The starting design is an antibody Fv set against an XRE family DNA-binding transcriptional regulator from Paracoccus.

Target: MRFRIKEHRTRLGWTQDHLAKASGLTKGYLSLLEHGKRDPSAEALRSLAAAFGVDVTEMIEPDSAEAQDAIDHLAVYMKLDPEDKVAVSRIARKMLPNGDP

Starting design: VH: EVQLLESGGRLVQPGGSLTLSCAASGFTFSDYPMSWLRQAPGKGLEWVSGIEPDPDIIYYAASVKGRFTISRDNSKNTLYLQMNSLTADDTAVYYCAKLLDPYIVSYGLDYWGQGTLVTVSS VL: DIQMTQSPSTLSASVGDRVNITCRASQSITDFLAWYQQKPGKAPKFLMYKASTLHTGVPSRFSGSGSGTEFTLTISSLQPDDFATYYCQHRDADSLTFGQGTKVEIK

Modelled complex:
């Protein structure tokens, strides 16, 4: 799975130092992420998306049709009001094969 | 449990040199950025230097740049601070500290050692 | 570099009081702010990060608020153990700055 870190950084005209400062991540970590040597944690991905001013779903380049479908669903989910997020999550959990909460 | 143990603080003359050590245990030392901080008697906290898990990525406060050298030995779980050209302004308790998160420096320093006293006096 | 200014410098209070300590940044730091407690002769103790997220084991009477340039540490009901000096701290990738500290003393 690829993450669009360098793409968004270069779109904004930012150095890696600028991104480190804006995201609160270490310089070493950002270098690893941009070179594909490491995948970002969920928290790091959120921090990067916030720094770039984009949704977290715009950070992800899917490597399969299933991954693209998951990203598309997440993009819709993130735009829902809090009450609707709860409702969607409740329905999705009831649909799990083993009734997993 | 996380433990950080500083050592090496002592009385030195102005212009002298000193190396501080910090022994780390209870976490994967090689994964975490580390910092040195200090506190002069009756004064507030001051950051001195930081080092990332990659030992080549190093930061210094302006007041110590060119005089102090931070290093780490990940195989020995030890952080070092080599201090040269010491002056009375360097008199302080020196602390080593661990970042809360391996990657998110903005979260802060969750564990601190007890400190080691460095006194620079003629 | 970013300057962190705390107010007040010293605060006198009684057990049971609600205490507010303010930290102001010279420019926006979003929520990149941590709070520490320090007692004389002891290392600082980590209280919270991201302006408002309590560290494990910190009593719930401690809370934090703010974003951007102004931040507040609140102790809802001061206890004897809470008389100490409190520091705010900002860190980005290449610098780390403390406020000058706020000493909370018994009235």
């Amino acid at each position: 799975m690829r993450f669009r870190i360098k793409e968004h950084r270069t779109r904004l005209g930012w150095t890696q130092d600028h991104l480190a400062k804006a995201s609160g991540l270490t310089k070493g970590y950002l270098s690893l992420l941009e070179h594909g040597k490491r995948d970002p944690s969920a928290e790091a991905l959120r921090s990067l998306a916030a720094a770039f001013g984009v949704d977290v779903t715009e950070m992800i380049e899917p490597d399969s049709a299933e991954a693209q479908d998951a990203i598309d669903h997440l993009a819709v989910y993130m735009k829902l009001d809090p009450e609707d997020k709860v409702a969607v999550s409740r329905i999705a959990r009831k649909m799990l094969p083993n009734g997993d909460p | 449990e996380v433990q950080l143990l500083e050592s090496g603080g002592r009385l030195v003359q102005p212009g002298g040199s000193l190396t501080l050590s910090c022994a780390a245990s209870g976490f994967t030392f090689s994964d975490y950025p580390m910092s040195w901080l200090r506190q002069a008697p009756g004064k507030g906290l001051e950051w001195v230097s930081g080092i990332e898990p990659d030992p080549d990525i190093i930061y210094y406060a302006a007041s110590v740049k060119g005089r102090f050298t931070i290093s780490r030995d990940n195989s020995k779980n030890t952080l070092y601070l080599q201090m040269n050209s010491l002056t009375a302004d360097d008199t302080a308790v020196y602390y080593c500290a661990k970042l809360l998160d391996p990657y998110i420096v903005s979260y802060g320093l969750d564990y601190w050692g007890q400190g080691t006293l460095v006194t620079v006096s003629s | 570099d970013i300057q962190m200014t705390q107010s007040p410098s010293t605060l006198s209070a009684s057990v049971g009081d609600r205490v507010n300590i303010t930290c102001r940044a010279s420019q926006s730091i979003t929520d990149f702010l941590a709070w520490y407690q320090q007692k004389p002769g002891k290392a600082p103790k980590f209280l919270m990060y991201k302006a408002s997220t309590l560290h494990t084991g910190v009593p719930s009477r401690f809370s934090g608020s703010g974003s951007g340039t102004e931040f507040t540490l609140t102790i809802s009901s001061l206890q004897p153990d809470d008389f100490a000096t409190y520091y705010c701290q900002h860190r980005d990738a290449d610098s780390l700055t403390f406020g000058q500290g706020t000493k909370v003393e018994i009235k």

Numbering is sequential along each chain. Residues marked heavy or light belong to the antibody, and all others to the target. Heavy CDR-H3 runs along the loop from Gly24 to Thr26, pairing backbone with backbone, and reaches Tyr29, Arg38 and Glu43. Heavy CDR-H2 meets Lys27 and Gly28, while the light chain covers the helix end from Ala20 to Ser23. All structures and outcomes are computed rather than measured, with each effect drawn from comparing scores of predicted interfaces.

The first candidate changes heavy Glu52 to Gln and heavy Tyr107 to Asp. The glutamate touches Thr26 and hydrogen-bonds to the backbone of Lys27 and Gly28, and the tyrosine bonds to Glu43. The result is far inferior by the score, with no reliable pose. Losing a charged hydrogen-bond acceptor and placing an acid near Glu43 could each be costly.

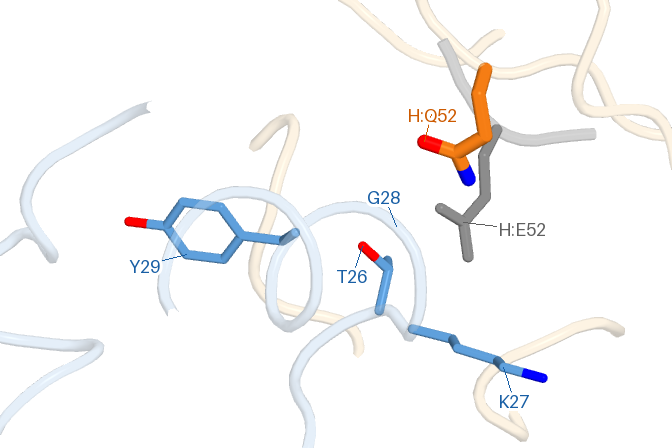
Heavy Glu52 to Gln near target residues Thr26 to Tyr29, with the old side chain gray, the new one orange and the target's residues blue. Dashes in these pictures mark polar contacts in a single prediction; a bond that most other predictions lack is treated as absent in the text.

Next, heavy Glu52 to Thr accompanies light Ala93 to Trp, the alanine lying against Ala20 and Lys27. By the score this is far inferior, and its placement is uncertain. Threonine may be too short to reach the target backbone, or tryptophan may crowd the helix.

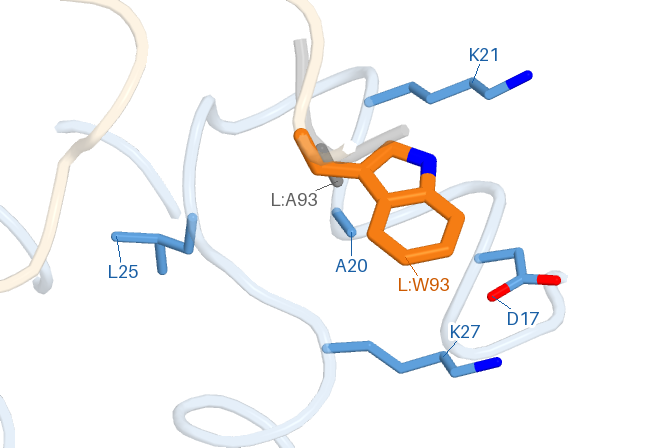
Light Ala93 to Trp beside Asp17, Ala20, Lys21 and Lys27.

Light Phe32 to Ile replaces a ring resting on Ala22, Ser23 and Gly24. The candidate is inferior by the score. Isoleucine makes no lasting contact, and light Asp92 loses its salt bridge to Lys21. These small target residues probably offer a shallow surface that a flat ring covers better.

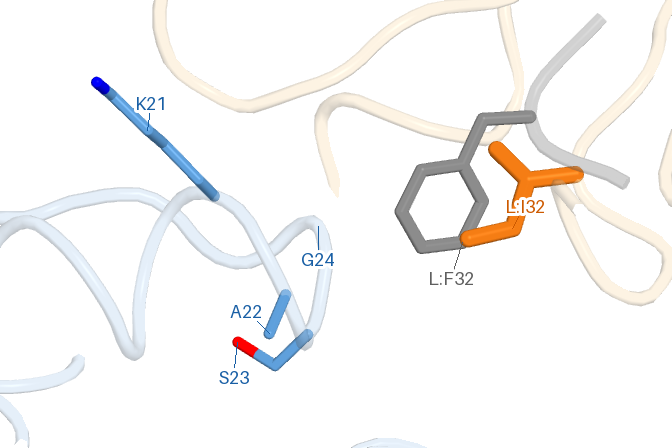
Light Phe32 to Ile beside target residues Lys21 to Gly24.

Light Ala93 to Tyr puts a ring in place of the methyl group touching Ala20 and Lys27. The score is essentially level. Tyrosine keeps both contacts, adds Lys21 and hydrogen-bonds to Asp17, but heavy Tyr59 leaves Lys27, so gain and loss may cancel. The working design keeps alanine.

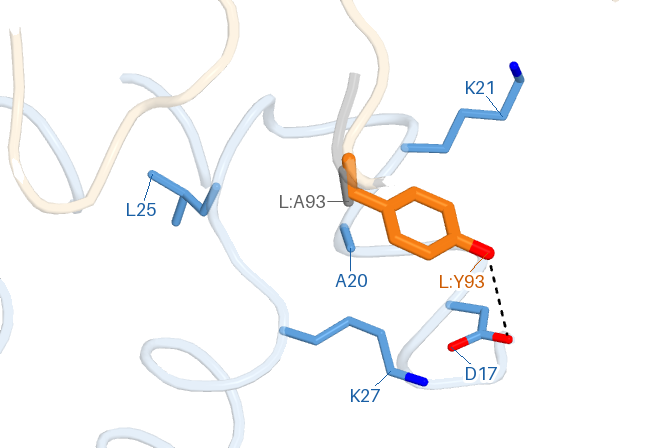
Light Ala93 to Tyr among Asp17, Ala20, Lys21 and Lys27.

Heavy Pro33 to Thr and heavy Pro102 to Thr replace two residues that only graze Thr26. The pair proves inferior by the score. The threonines graze it too, so contacts explain little; the prolines may help hold the loops in shape.

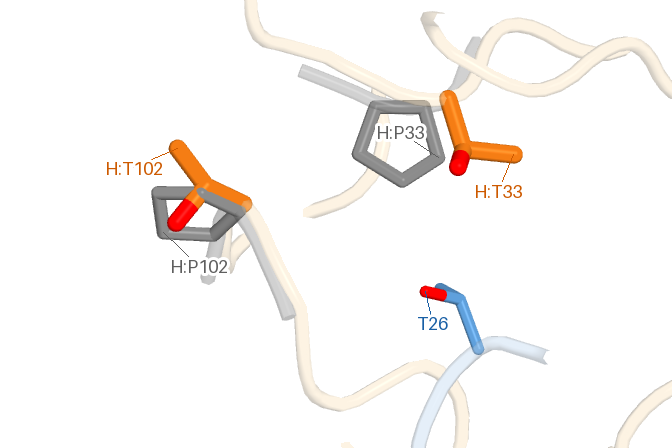
Heavy Pro33 to Thr and heavy Pro102 to Thr around Thr26.

Heavy Val105 to Pro comes with heavy Ser106 to Phe. Both original residues form backbone hydrogen bonds with Gly24, and the valine also touches Thr26. This candidate is far inferior by the score and finds no dependable pose. Proline lacks a backbone NH and phenylalanine needs room, so either could disturb the pairing.

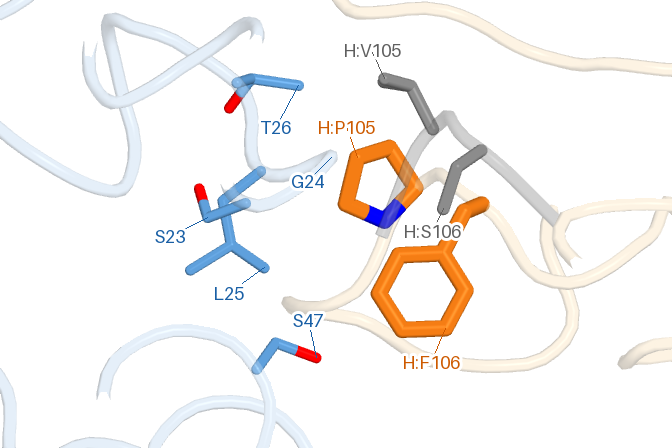
Heavy Val105 to Pro and heavy Ser106 to Phe along target residues Ser23 to Thr26.

Heavy Glu52 to His and light Ala93 to Val revisit the residues that meet Lys27. The score puts this far below the working design, and the pose is unresolved. Since light position 93 accommodates tyrosine, suspicion falls on losing the glutamate, although that change is never tested alone.

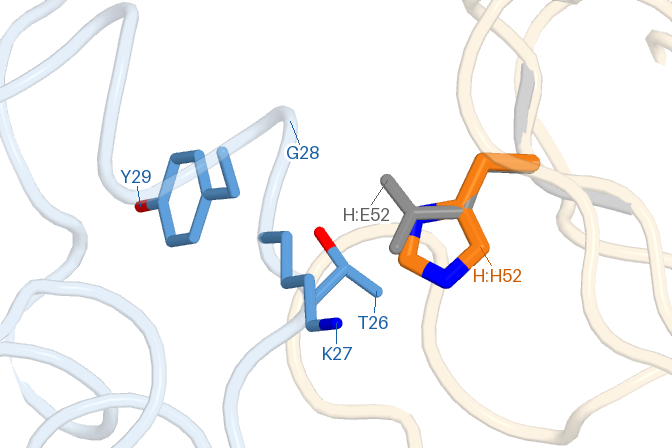
Heavy Glu52 to His, overlaid on the earlier pose, near target residues Thr26 to Tyr29.

Heavy Pro102 to Val, at the fringe of Thr26, is paired with light Asp92 to Gly, which removes a salt-bridge partner of Lys21. The outcome is far inferior by the score, without a trustworthy pose. Lost charge pairing and looser loops are both plausible causes.

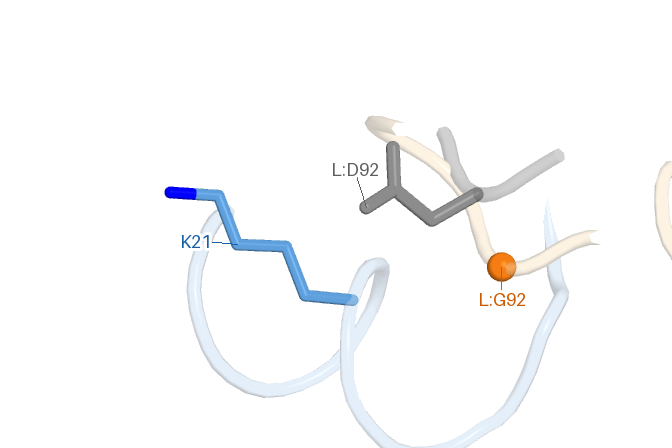
Light Asp92 to Gly beside Lys21.

Heavy Tyr103 to Asp joins light Phe32 to Leu. The tyrosine pairs with the Thr26 backbone, lies on Tyr29 and hydrogen-bonds to Arg38, while the phenylalanine covers Ala22 to Gly24. The combination is inferior by the score, and no clear pose emerges. Any attraction between aspartate and Arg38 apparently cannot offset losing both rings.

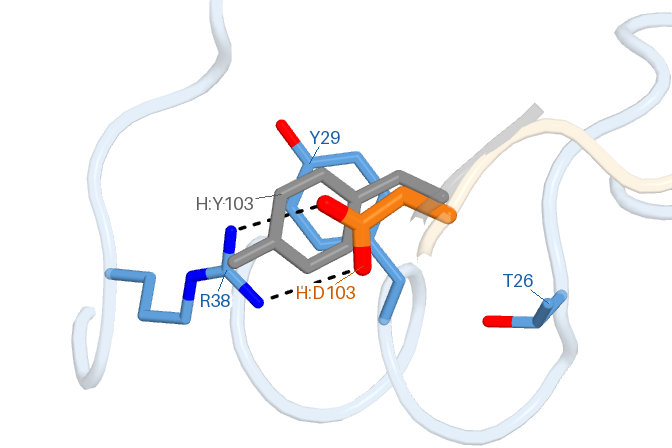
Heavy Tyr103 to Asp near Thr26, Tyr29 and Arg38.

Heavy Tyr103 to His, on its own, alters the same contact with Thr26, Tyr29 and Arg38. It is superior by the score and becomes the working design. Histidine keeps all of these interactions, although heavy Asp101 now sits near the like-charged Glu43. The smaller polar ring may fit more comfortably, but the contacts do not explain the gain.

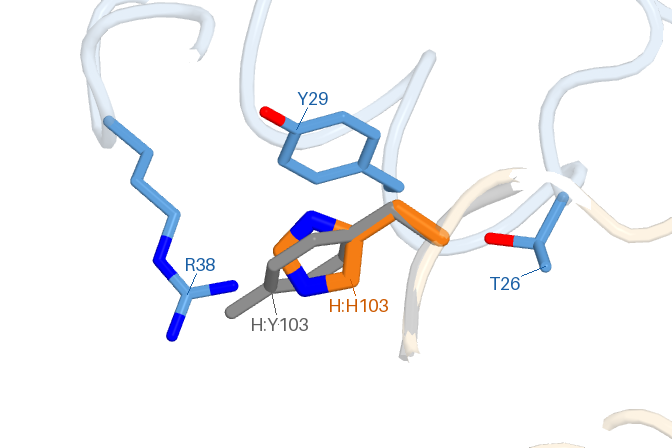
Heavy Tyr103 to His near Thr26, Tyr29 and Arg38.

Heavy Leu99 to Asn and light Asp31 to Asn involve positions with no regular target contact. By the score the pair is superior, and both are carried forward. Neither asparagine settles against the target, but heavy Ser106 now nestles against Gly24 while heavy Val105 leaves Thr26. An indirect adjustment of CDR-H3 is plausible, with neither change separately creditable.

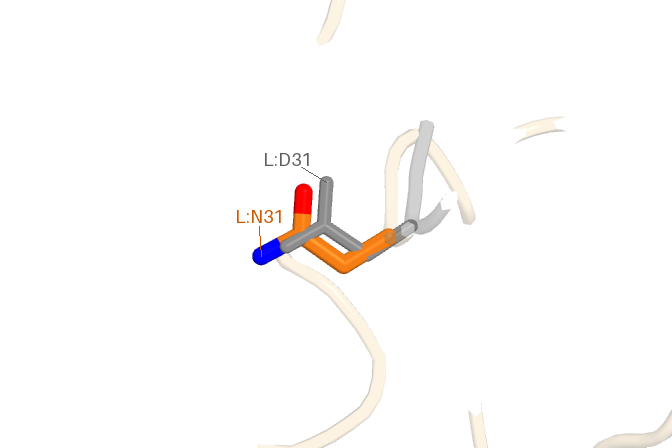
Light Asp31 to Asn, with no target residue near enough to draw.

Heavy Pro102 to Val, near Thr26, now accompanies light Phe32 to Ser, at the patch from Ala22 to Gly24. This is far inferior by the score. Valine still grazes Thr26, serine has no stable contact, and heavy Ser106 and heavy Tyr107 stop packing against Gly24 and Glu43, respectively. The ring may help seat neighbouring CDR-H3.

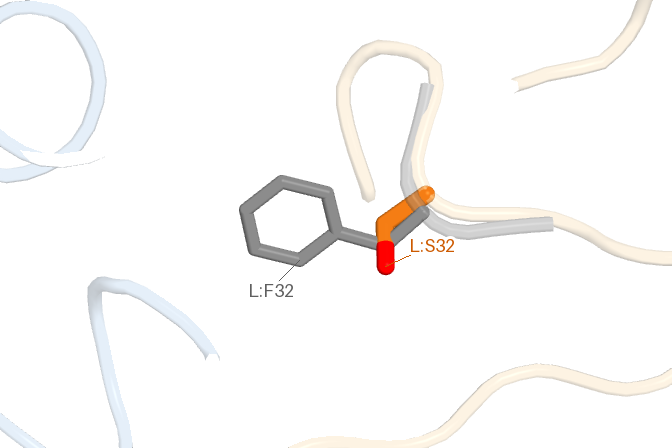
Light Phe32 to Ser, with the old binder overlaid on the new pose and no target residue near enough to draw.

Heavy His103 to Tyr, at Thr26 and Tyr29, is combined with light Phe32 to Ile, over the helix end. The score marks it far inferior. Tyrosine keeps those contacts and bonds to Arg38, but isoleucine falls out of contact. Heavy Ile57 gains Lys27, and heavy Val105 replaces heavy Ser106 in packing against Gly24. Earlier single changes favor both histidine and phenylalanine, so the penalties may add.

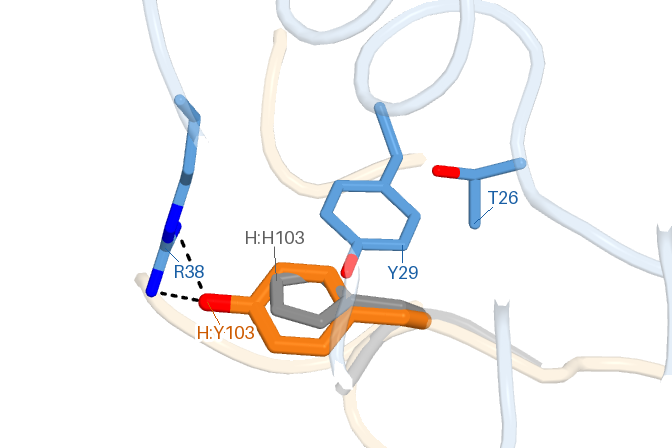
Heavy His103 to Tyr near Thr26, Tyr29 and Arg38.

Light Phe32 to Ser, again over Ala22 to Gly24, is tried with light Ser95 to Tyr, where the serine only brushes Lys21. The candidate comes out inferior by the score. Neither new residue holds a contact, and heavy Tyr107 stops packing against Glu43. The added ring seems unable to compensate for the one removed.

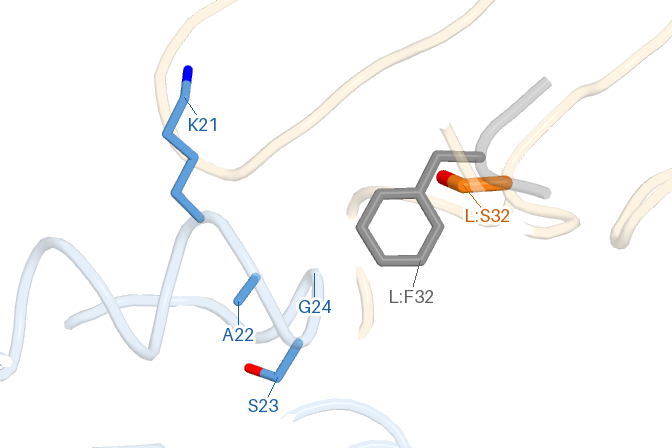
Light Phe32 to Ser beside target residues Lys21 to Gly24.

Heavy Ile57 to Thr alters a faint contact with Lys27 and Gly28, and heavy Ile104 to Leu alters one with Leu25 and Glu43. Together they are inferior by the score. Threonine rests on Lys27 and leucine keeps both partners, so the contacts leave the loss unexplained, though side-chain branching may matter.

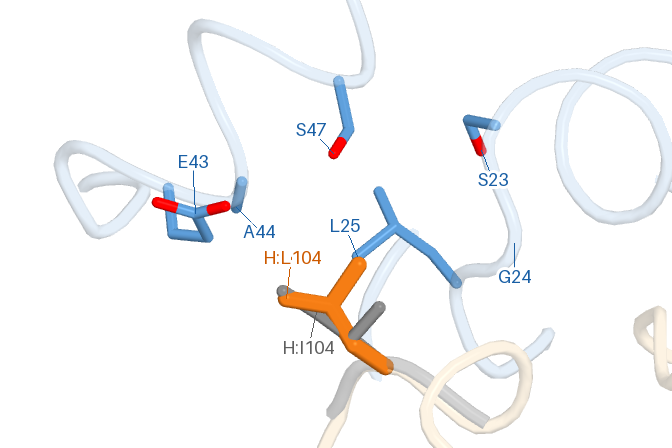
Heavy Ile104 to Leu beside Leu25, Glu43 and Ala44.

Heavy Val105 to Ile, at a backbone bond to Gly24, comes with light Arg91 to Gln, which has no persistent target contact. Superior by the score, this becomes the working design. Isoleucine keeps the bond and restores packing on Thr26, and light Ala93 gains contact with Lys21 and Lys27. The extra carbon may fill a gap, while glutamine, still out of contact, may help by removing positive charge near the target's lysines. Their shares cannot be separated.

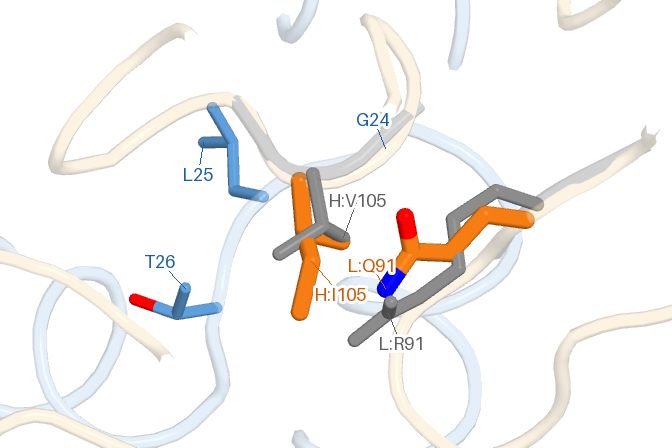
Heavy Val105 to Ile and light Arg91 to Gln, shown with Gly24, Leu25 and Thr26.

Heavy Pro33 to Lys and heavy Pro102 to Arg replace the prolines skirting Thr26. The result is far inferior by the score. Arginine still skims Thr26, lysine makes no regular contact, and packing is lost from heavy Ser106 to Gly24 and from light Ala93 and light Asp94 to Lys21. Altered loop shape or added positive charge could be responsible.

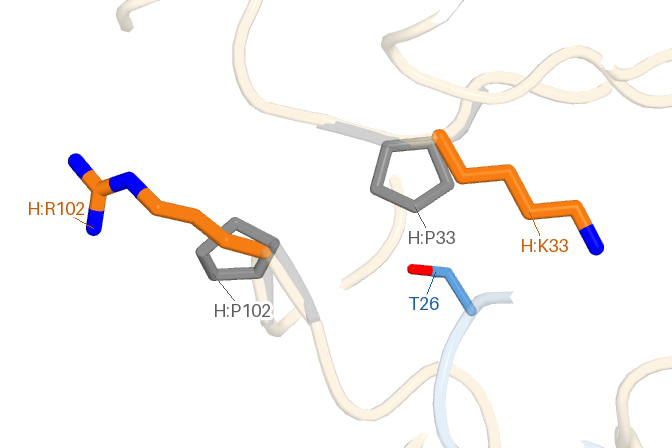
Heavy Pro102 to Arg and heavy Pro33 to Lys around Thr26.

The best design overall carries heavy Leu99 to Asn, heavy Tyr103 to His, heavy Val105 to Ile, light Asp31 to Asn and light Arg91 to Gln. It is far superior to the start by the score, and its confidently predicted interface includes a salt bridge from light Lys50 to Glu43.

Final design: VH: EVQLLESGGRLVQPGGSLTLSCAASGFTFSDYPMSWLRQAPGKGLEWVSGIEPDPDIIYYAASVKGRFTISRDNSKNTLYLQMNSLTADDTAVYYCAKNLDPHIISYGLDYWGQGTLVTVSS VL: DIQMTQSPSTLSASVGDRVNITCRASQSITNFLAWYQQKPGKAPKFLMYKASTLHTGVPSRFSGSGSGTEFTLTISSLQPDDFATYYCQHQDADSLTFGQGTKVEIK

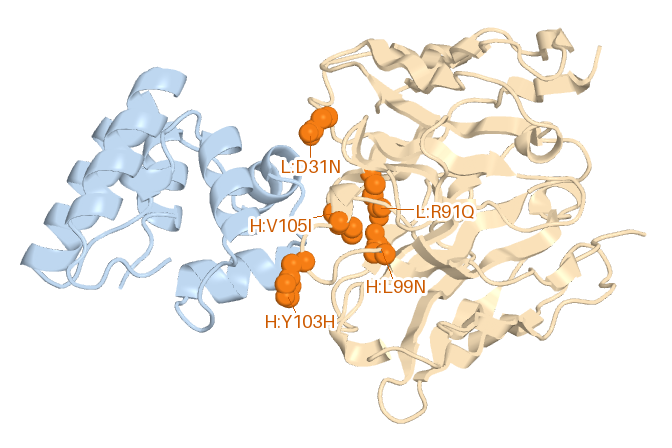
The whole final complex, with the target pale blue, the binder pale orange and side chains that differ from the start as orange spheres.

For this target, the predictions favor a CDR-H3 that pairs with the backbone of Gly24 and Thr26. That means a compact polar ring at heavy 103 against Tyr29 and Arg38, branched hydrophobic residues at heavy 104 and 105, a small residue at heavy 106, and a hydrogen-bond donor at heavy 107 for Glu43. Around it, they favor glutamate at heavy 52 for the backbone of Lys27 and Gly28, a flat aromatic ring at light 32, and acids at light 92 and 94 for Lys21. Light 93 accepts either alanine or tyrosine.

The clearest thing to avoid is a non-aromatic residue at light 32. The predictions also discourage replacing heavy Glu52, heavy Pro33 or heavy Pro102, and putting proline or a bulky ring into the stretch that pairs with Gly24, although those warnings rest on paired changes.